The binder covers a patch of pseudouridine synthase where a helix lies beside a group of loops. The helix presents tyrosine, methionine and leucine side chains among charged ones, while the loops offer nonpolar contacts, exposed backbone and several arginines.

Target sequence: MKSSKFKFEAAILYEDADFILINKPPFISTLEDRQDPVNILALAREYEPDAQVCHRLDKDTSGVLAIARHPDAYRHLSMQLENRQVTKIYHAVVDGTHNFTNQLVDAPILKQNDGTVKISRSGKEAQTWFTSLQAYKNHTLVACKPVTGRMHQIRIHLARLGASITGDTLYGGKPFFVSEVKRGFNLKKMTEEEPLMKRMALHAQSLQFLLPDGKEITTEAPYPKDFQALIRQLASHKR

The starting design is a 73-residue minibinder: MIFFYLDKNKKVHMDIDENGKVSSFILDLDEEEKRDLIEYADEFLEEYEDNDDYFMRLQTLKEVKKFLEKLLE

Backbone model:
């Protein structure tokens, strides 16, 4: 991982007078970690002193993150988020072969004392749409559209469908090893094989909202190297 | 909708947005009023924590709370 070499300006996907949208790398927190001051908000404020992050991604989640340059822009996007007028699309690689076509999971999510979540009638409203983009032999690339923003929502909703995110061991996903798809890999090594991705295969692919002048923008984030490598390995698999 | 935020000059703002009409105030708080705003922030955070639908209001409110606590040390 090269997080110590992250350069905020190089991650910018879109920038205007009101907003900065970045491709957040994995393994960097959106907000202050209690014991680690390195986070996206702090880096954004070195670039734009009045910056505020408009939403968050988990530390291990990569992809599009919106940053407001000033309070009016911040409030503008906040209203759209609260009114569910922002479209967020994630891409996930999940275990197993699945054919989802606008599959809704409408299942409340309850936060547990151990920092995990579960689906429960006593939980908070949560809805996510899923569509399979590409099936592979033992995995699937899935587009995930959360309507609500609950803790671990995509993760637990995919697990509910029996399609846990690859590498999401907390909710039943399994690490991916190159030896699963490539004959002869690791035969000459003296050590155990490590997973191709050292995180769950989840990427915030795009964000769509209205700018203050009424123009709709959609910003897409290219896959980071680990996600891209996983896709290449899955696509090269015969049958 | 009510937004509290801290500007770069360490001034606490309150913005009230009523259907696109925004009224903005810079707050000049005495010690009791600072404590009252901290209590309000604690109650709001407790009720809405881990709800990303409210992420942006929670985030700025946390910053205001932290600033006010330092002033009262």
């Amino acid at each position: 991982m090269k997080s110590s070499k992250f350069k905020f300006e190089a991650a910018i996907l879109y920038e205007d007078a009101d907003f900065i949208l970045i491709n957040k790398p994995p393994f960097i927190s959106t907000l202050e970690d209690r014991q680690d001051p390195v986070n996206i908000l702090a880096l954004a404020r070195e670039y734009e002193p009045d910056a505020q992050v408009c939403h968050r991604l988990d530390k291990d989640t990569s992809g599009v993150l919106a940053i407001a340059r000033h309070p009016d822009a911040y409030r503008h996007l906040s209203m759209q988020l609260e009114n569910r007028q922002v479209t967020k699309i994630y891409h996930a690689v999940v275990d197993g072969t699945h054919n989802f076509t606008n599959q809704l999971v409408d299942a409340p999510i309850l936060k547990q004392n151990d920092g995990t979540v579960k689906i429960s009638r006593s939980g908070k409203e949560a809805q996510t749409w899923f569509t399979s983009l590409q099936a592979y032999k033992n995995h699937t690339l899935v587009a995930c559209k959360p309507v609500t923003g609950r803790m671990h929502q995509i993760r637990i909703h995919l697990a509910r469908l029996g399609a846990s995110i690859t590498g999401d061991t907390l909710y039943g996903g399994k690490p991916f090893f190159v030896s699963e798809v490539k004959r002869g890999f690791n035969l000459k090594k003296m050590t155990e094989e490590e997973p191709l991705m050292k995180r769950m295969a989840l990427h915030a692919q795009s964000l769509q909202f209205l700018l203050p002048d009424g123009k709709e923008i959609t910003t897409e984030a290219p896959y980071p190297k680990d996600f891209q490598a996983l896709i290449r390995q899955l696509a090269s698999h015969k049958r | 909708m009510i937004f509290f935020y801290l500007d770069k000059n360490k001034k606490v703002h309150m913005d009230i947005d009523e259907n696109g009409k925004v009224s903005s105030f810079i707050l000049d708080l005495d010690e009791e009023e600072k404590r009252d705003l901290i209590e309000y922030a604690d109650e709001f955070l407790e009720e809405y924590e881990d709800n990303d639908d409210y992420f942006m209001r929670l985030q700025t409110l946390k910053e205001v709370k932290k600033f006010l606590e330092k002033l009262l040390e």

At the start, the binder's strands lie along the target helix, where binder Asp15 and Asp17 pair with target Arg75. The binder's second helix places Phe55 and Met56 in the middle of the patch. All structures and effects on binding described here are computed rather than measured. Each variant is made from the best design so far, called the template, and compared with it.

## Asp50Tyr

With Asp50Tyr, predicted binding to the target stays where it was. This binder loop residue trades a salt bridge with target Lys111 for packing against the same lysine. A lysine has both a charged tip and a hydrocarbon stem, which may be why either partner serves. The template keeps its aspartate.

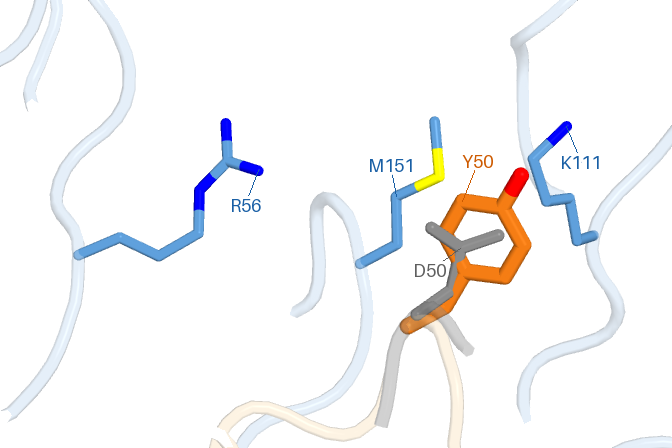
Asp50Tyr near target Arg56, Lys111 and Met151, with the old side chain in gray, the new one in orange and target residues in blue. Throughout, dashed lines are the polar contacts of just the one model drawn; a bond that most other predictions lack is treated as absent in the text.

## Tyr5Trp/Gln59Asn

Tyr5Trp/Gln59Asn leaves the modelled affinity unaltered. On the binder's first strand, tryptophan rests on target Pro71 as tyrosine did, while Asn59 in the second helix only grazes target Leu31, Gln52 and Tyr74. Binder Asp17 and Val22 lose their contacts with target Arg75. Neither mutation is kept.

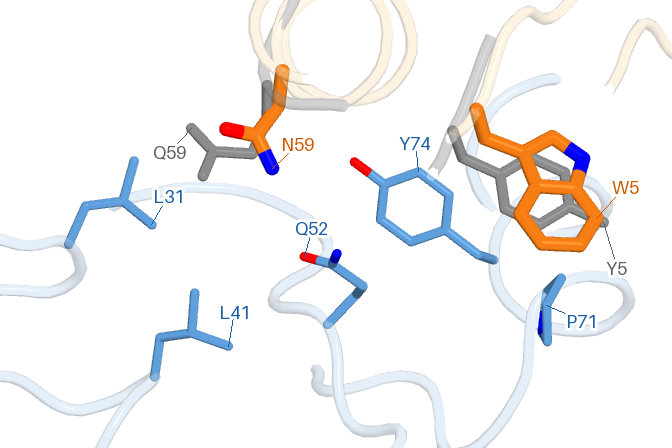
Tyr5Trp and Gln59Asn with target Leu31, Gln52, Pro71 and Tyr74.

## Gln59Asn

Computed binding strength for Gln59Asn alone seems level with the template. The original glutamine brushes target Leu31 and Tyr74, whereas the shorter amide sits against Leu31 and hydrogen bonds to target Gln52. The new bond may only repay the cost of taking polar groups out of water. The template is unchanged.

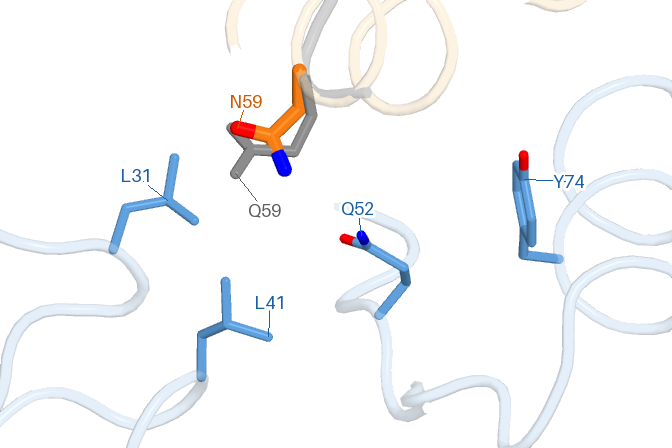
Gln59Asn among target Leu31, Leu41, Gln52 and Tyr74.

## Asp50Gln/Asp52Gln

Asp50Gln/Asp52Gln is predicted to make little difference to affinity. The binder loop gives up its salt bridges to target Lys111 and Arg56. However, Gln50 leans on Lys111 and forms a backbone hydrogen bond with target Met151, and Gln52 retains the backbone bond to target Gly149. Backbone pairing may offset the lost charges, though contacts also change elsewhere. Both aspartates stay.

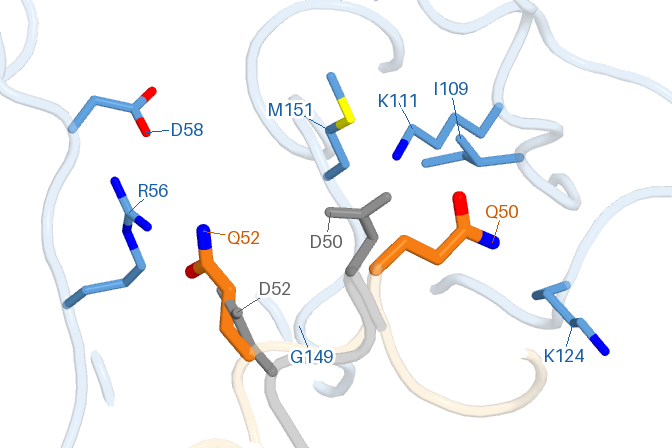
Asp50Gln and Asp52Gln with target Arg56, Lys111, Gly149 and Met151.

## Lys66Glu

The affinity expected from Lys66Glu about equals that of the template. Neither side chain makes a lasting target contact from this point on the binder's second helix, which probably explains why reversing the charge matters so little. The mutation is not carried forward.

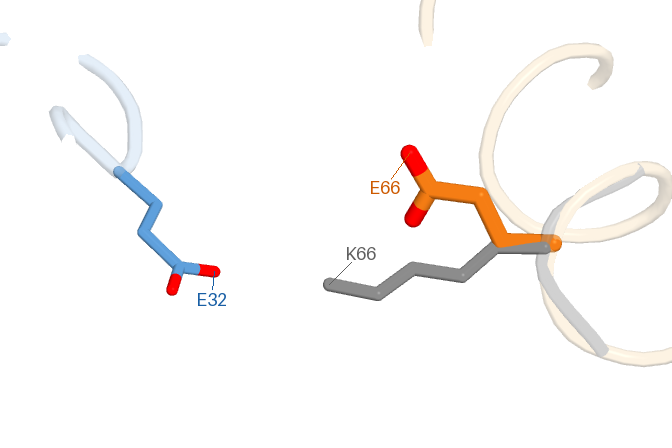
Lys66Glu shown with target Glu32.

## Asp15Asn/Phe55Met

After Asp15Asn/Phe55Met, predicted binding is on par with the template. Binder residue 15 loses its salt bridge to target Arg75, as does binder Asp17. Met55 keeps the phenylalanine's contacts with target Leu31, His55 and Arg56 but not those with Val53 and Cys54. The binder also shifts, and its Glu47 pairs with target Arg150, perhaps making up for the losses. The starting design remains the template.

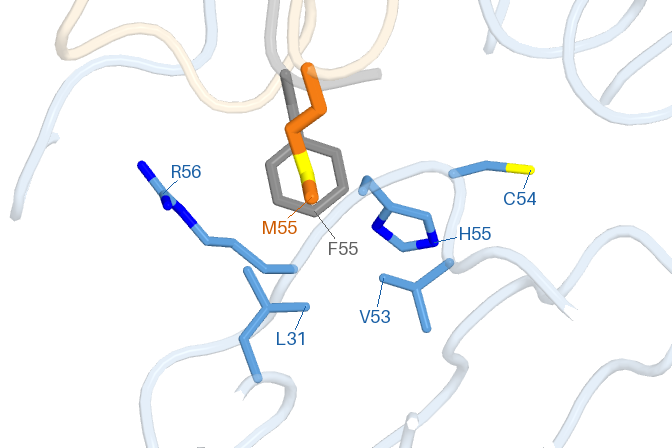
Phe55Met beside target Leu31, Val53, Cys54, His55 and Arg56.

## Met56Pro

When it comes to Met56Pro, predicted binding gets far better. Proline touches the same target residues as methionine (Cys54, Tyr74, Ser78 and Leu81) and keeps the backbone hydrogen bond to Tyr74. Binder Phe3 also gains a contact with that tyrosine.

Such similar contacts hardly explain so large a gain. Residue 56 lies in the first turn of the binder's second helix, where proline is often favorable, so its ring plausibly steadies the backbone while fitting compactly against the target. This variant becomes the template.

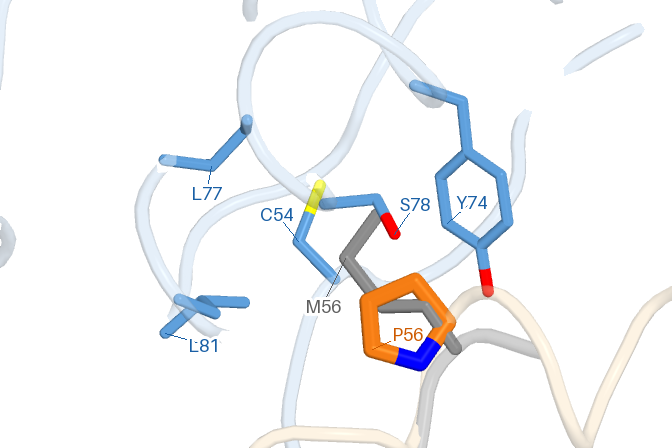
Met56Pro among target Cys54, Tyr74, Leu77, Ser78 and Leu81.

## Tyr54His/Phe55Ile/Arg57Asn

For Tyr54His/Phe55Ile/Arg57Asn, modelled affinity is compromised. This stretch of the binder rearranges: residue 54 leaves target Glu82 for Val53, Cys54, His55 and Tyr74, taking over part of the phenylalanine's site, while Ile55 moves to Glu82. The salt bridge from binder Arg57 to Glu82 disappears, along with Pro56's backbone bond to target Tyr74. The original arrangement appears to fit better, though no single mutation can be blamed. All three are dropped.

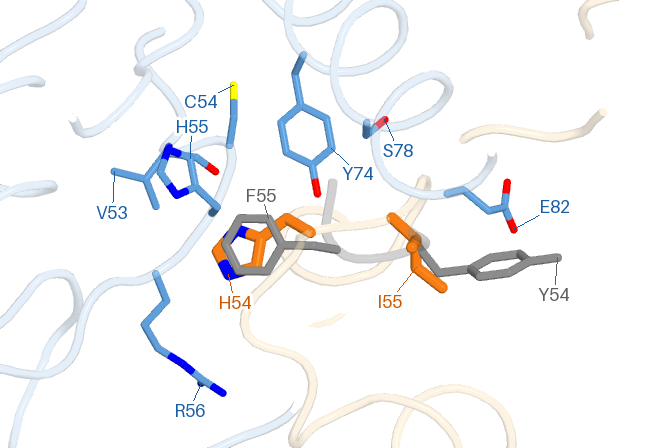
Tyr54His and Phe55Ile, with the old binder laid onto the new pose, near target Val53, Cys54, His55, Tyr74 and Glu82.

## Pro56Phe

Computed binding strength for the Pro56Phe variant is far lower than for the template. Phenylalanine still meets target Tyr74 and Ser78 and reaches Gln52, but it loses Cys54 and Leu81. Binder Asp53 also loses its salt bridge with target Arg84. Since both methionine and phenylalanine fall well short of proline, the site seems to favor a compact, rigid residue over a bigger hydrophobic one. Pro56 stays.

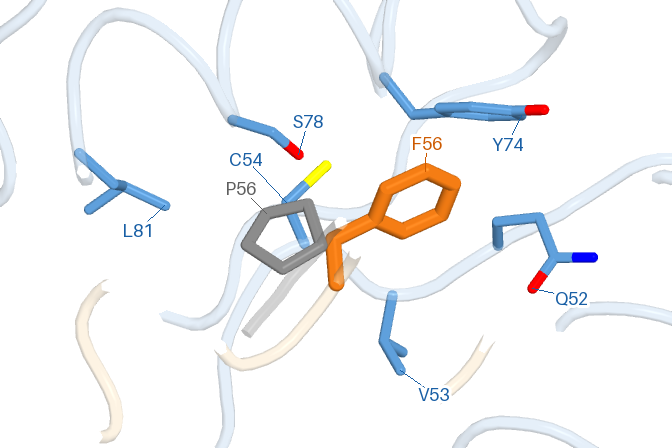
Pro56Phe with target Gln52, Cys54, Tyr74, Ser78 and Leu81.

## Asp17Gly/Asn51Ser/Asp53Gln

Asp17Gly/Asn51Ser/Asp53Gln brings a large predicted loss of affinity. Glycine removes the binder's contact from position 17 to target Met79, and Ser51 only skims target Arg150, where asparagine was seated. Gln53 exchanges the salt bridge with target Arg84 for packing on target Glu82 and a hydrogen bond to its backbone. The lost contacts could be responsible, as could a strand loosened by glycine. The template is retained.

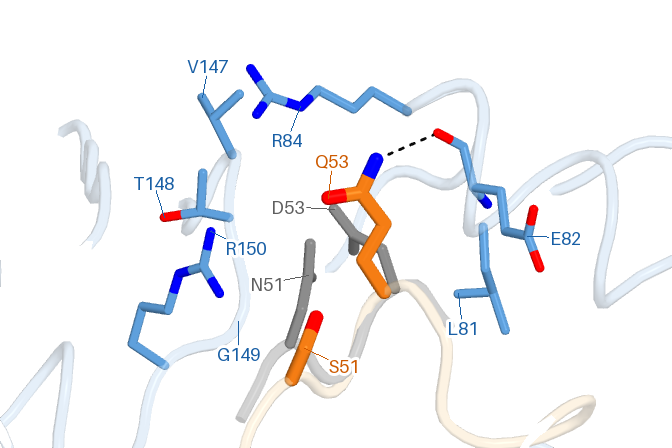
Asn51Ser and Asp53Gln near target Glu82, Arg84, Gly149 and Arg150.

## Asn51Tyr/Tyr54Lys/Phe55Tyr

The affinity computed for Asn51Tyr/Tyr54Lys/Phe55Tyr trails that of the template by a wide margin. Binder residues 51 and 54 keep only glancing contact with target Arg150 and Glu82, respectively. Tyr55 holds most of the phenylalanine's site but loses target Val53. A looser loop or an awkwardly buried hydroxyl might account for the drop, and this variant cannot separate them. It is set aside.

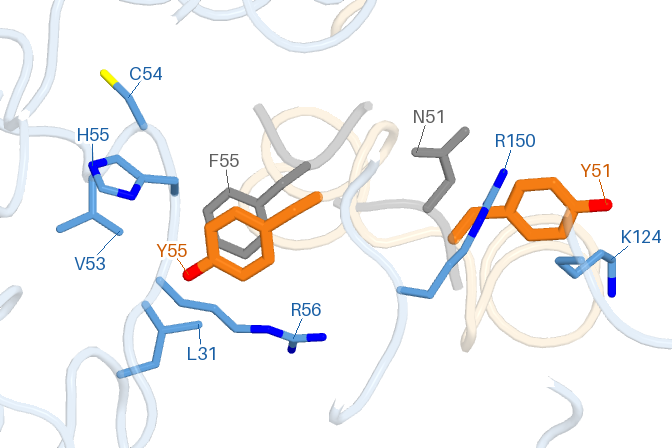
Asn51Tyr and Phe55Tyr with target Leu31, Val53, His55, Lys124 and Arg150.

## Thr60Gln/Glu73Gln

After Thr60Gln/Glu73Gln, predicted binding is better than that of the template. Gln60 in the binder's second helix lies against target Tyr74, as threonine did, and the binder's terminal residue 73 has no stable target contact in either form. Binder Phe3 moves from target Tyr74 to Met79, and Pro56 loses its backbone bond to Tyr74. These contacts do not explain the gain, and neither mutation is tested alone. Both enter the template.

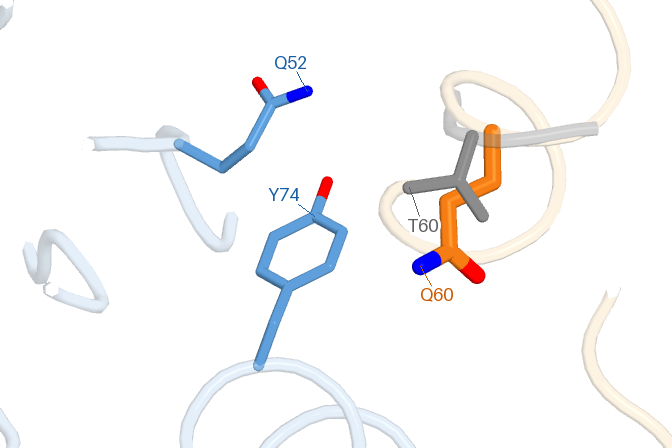
Thr60Gln beside target Gln52 and Tyr74.

## Lys8Arg/Glu33Asp/Gln59His

With Lys8Arg/Glu33Asp/Gln59His, modelled binding stays about where it was. Arg8, in a binder loop, preserves the salt bridge to target Asp50 and adds packing against that residue and Pro49. His59 settles on target Leu31 and hydrogen bonds to Gln52, while binder residue 33 makes no steady contact before or after. Despite the added contacts, the template does not change.

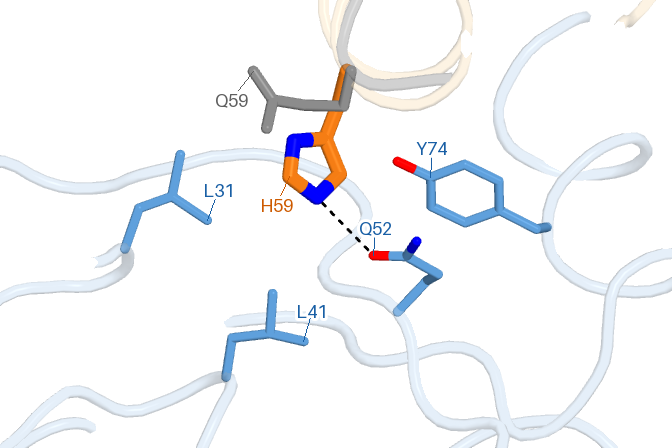
Gln59His among target Leu31, Leu41, Gln52 and Tyr74.

## Lys8Arg/Gln59His

Expected affinity for Lys8Arg/Gln59His is essentially unaltered. Both residues make the same contacts as in the previous variant, so Glu33Asp is unlikely to have masked a benefit. Histidine and asparagine at binder position 59 can each reach target Gln52 without an evident payoff. Neither mutation is adopted here.

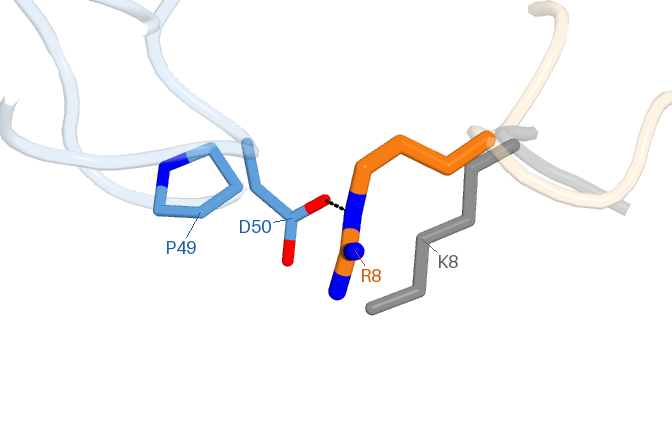
Lys8Arg beside target Pro49 and Asp50.

## Lys8Arg/Asn19Gly/Ser24Lys

Predicted binding strength for Lys8Arg/Asn19Gly/Ser24Lys is higher than for the template. Arg8 again engages target Pro49 and Asp50. On the binder's third strand, where serine had no steady partner, Lys24 forms a salt bridge with target Asp72, although it also approaches the positive Arg75. Binder Pro56 regains its backbone bond to target Tyr74.

Binder residue 19 stays clear of the target, but glycine may ease the turn of its loop. Because Lys8Arg brings no gain in the earlier combinations, the new salt bridge or the glycine is a likelier cause, though neither is isolated. All three mutations join the template.

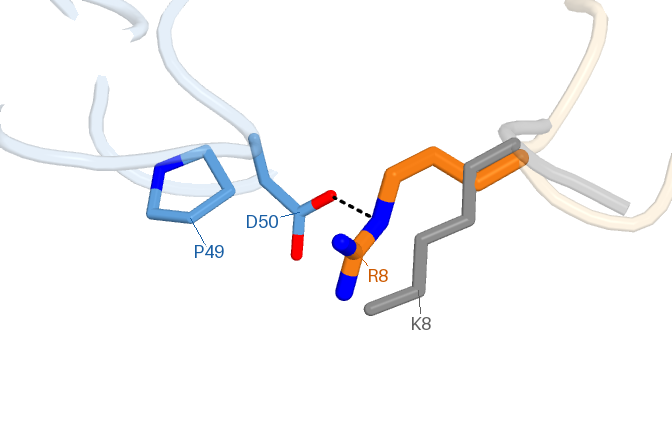
Lys8Arg with target Pro49 and Asp50.

## Phe55Arg/Pro56Val

Phe55Arg/Pro56Val is predicted to cause a large affinity loss. The binder can no longer be placed reliably on the target, so there are no new contacts to interpret. In the template, these two residues together cover target Leu31, Val53 through Arg56, Tyr74, Ser78 and Leu81. Putting a positive charge near target Arg56 while removing proline's constraint may disrupt this core. The variant is discarded.

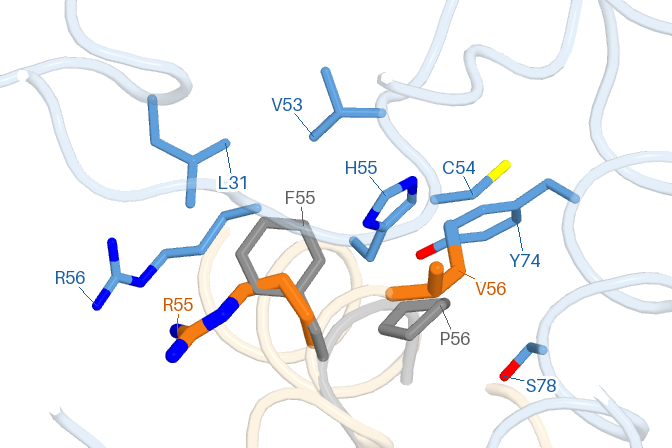
Phe55Arg and Pro56Val with target Leu31, Cys54, Arg56, Tyr74 and Ser78.

## What this target wants

The best design overall is the Lys8Arg/Asn19Gly/Ser24Lys variant, which also carries Met56Pro and Thr60Gln/Glu73Gln. It is predicted to bind far better than the start, with a confidently modelled interface.

Final sequence: MIFFYLDRNKKVHMDIDEGGKVSKFILDLDEEEKRDLIEYADEFLEEYEDNDDYFPRLQQLKEVKKFLEKLLQ

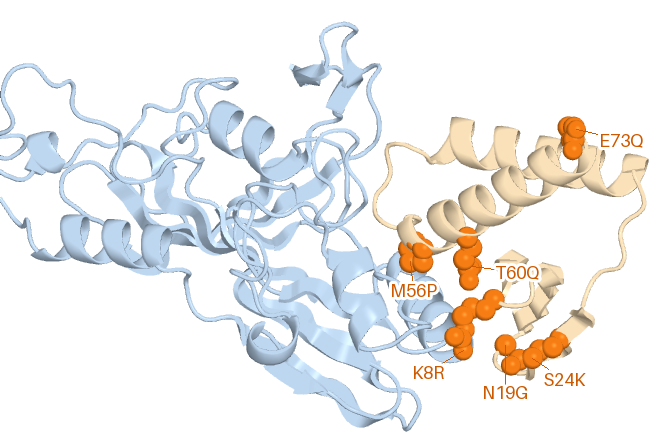
The final complex, with the target in pale blue, the binder in pale orange and side chains that differ from the start as orange spheres.

The predictions favor a nonpolar core at the start of the binder's second helix. Phe55 covers target Leu31 and Val53 through Arg56, and a compact proline at 56 meets target Cys54, Tyr74, Ser78 and Leu81. That proline is the only mutation shown to help by itself. Methionine at 55 is tolerated in one combination, while the combinations containing isoleucine, tyrosine or arginine there all fare worse.

Around the core, the favored design complements the target's charges. Binder Asp15 and Asp17 pair with target Arg75, and binder Asp52, Asp53 and Glu63 with target Arg56, Arg84 and Arg45, respectively. Binder Arg8, Lys24 and Arg57 likewise meet target Asp50, Asp72 and Glu82. Binder Met1, Phe3, Tyr5 and Gln60 add packing along the target helix. Some salt bridges can be traded away, and the changes tried at binder positions 50, 59 and 66 make little difference.

The predictions argue against a bulky aromatic residue at binder position 56. They also disfavor combined changes that pull binder Asn51, Asp53, Tyr54 or Arg57 away from target Arg150, Arg84 and Glu82.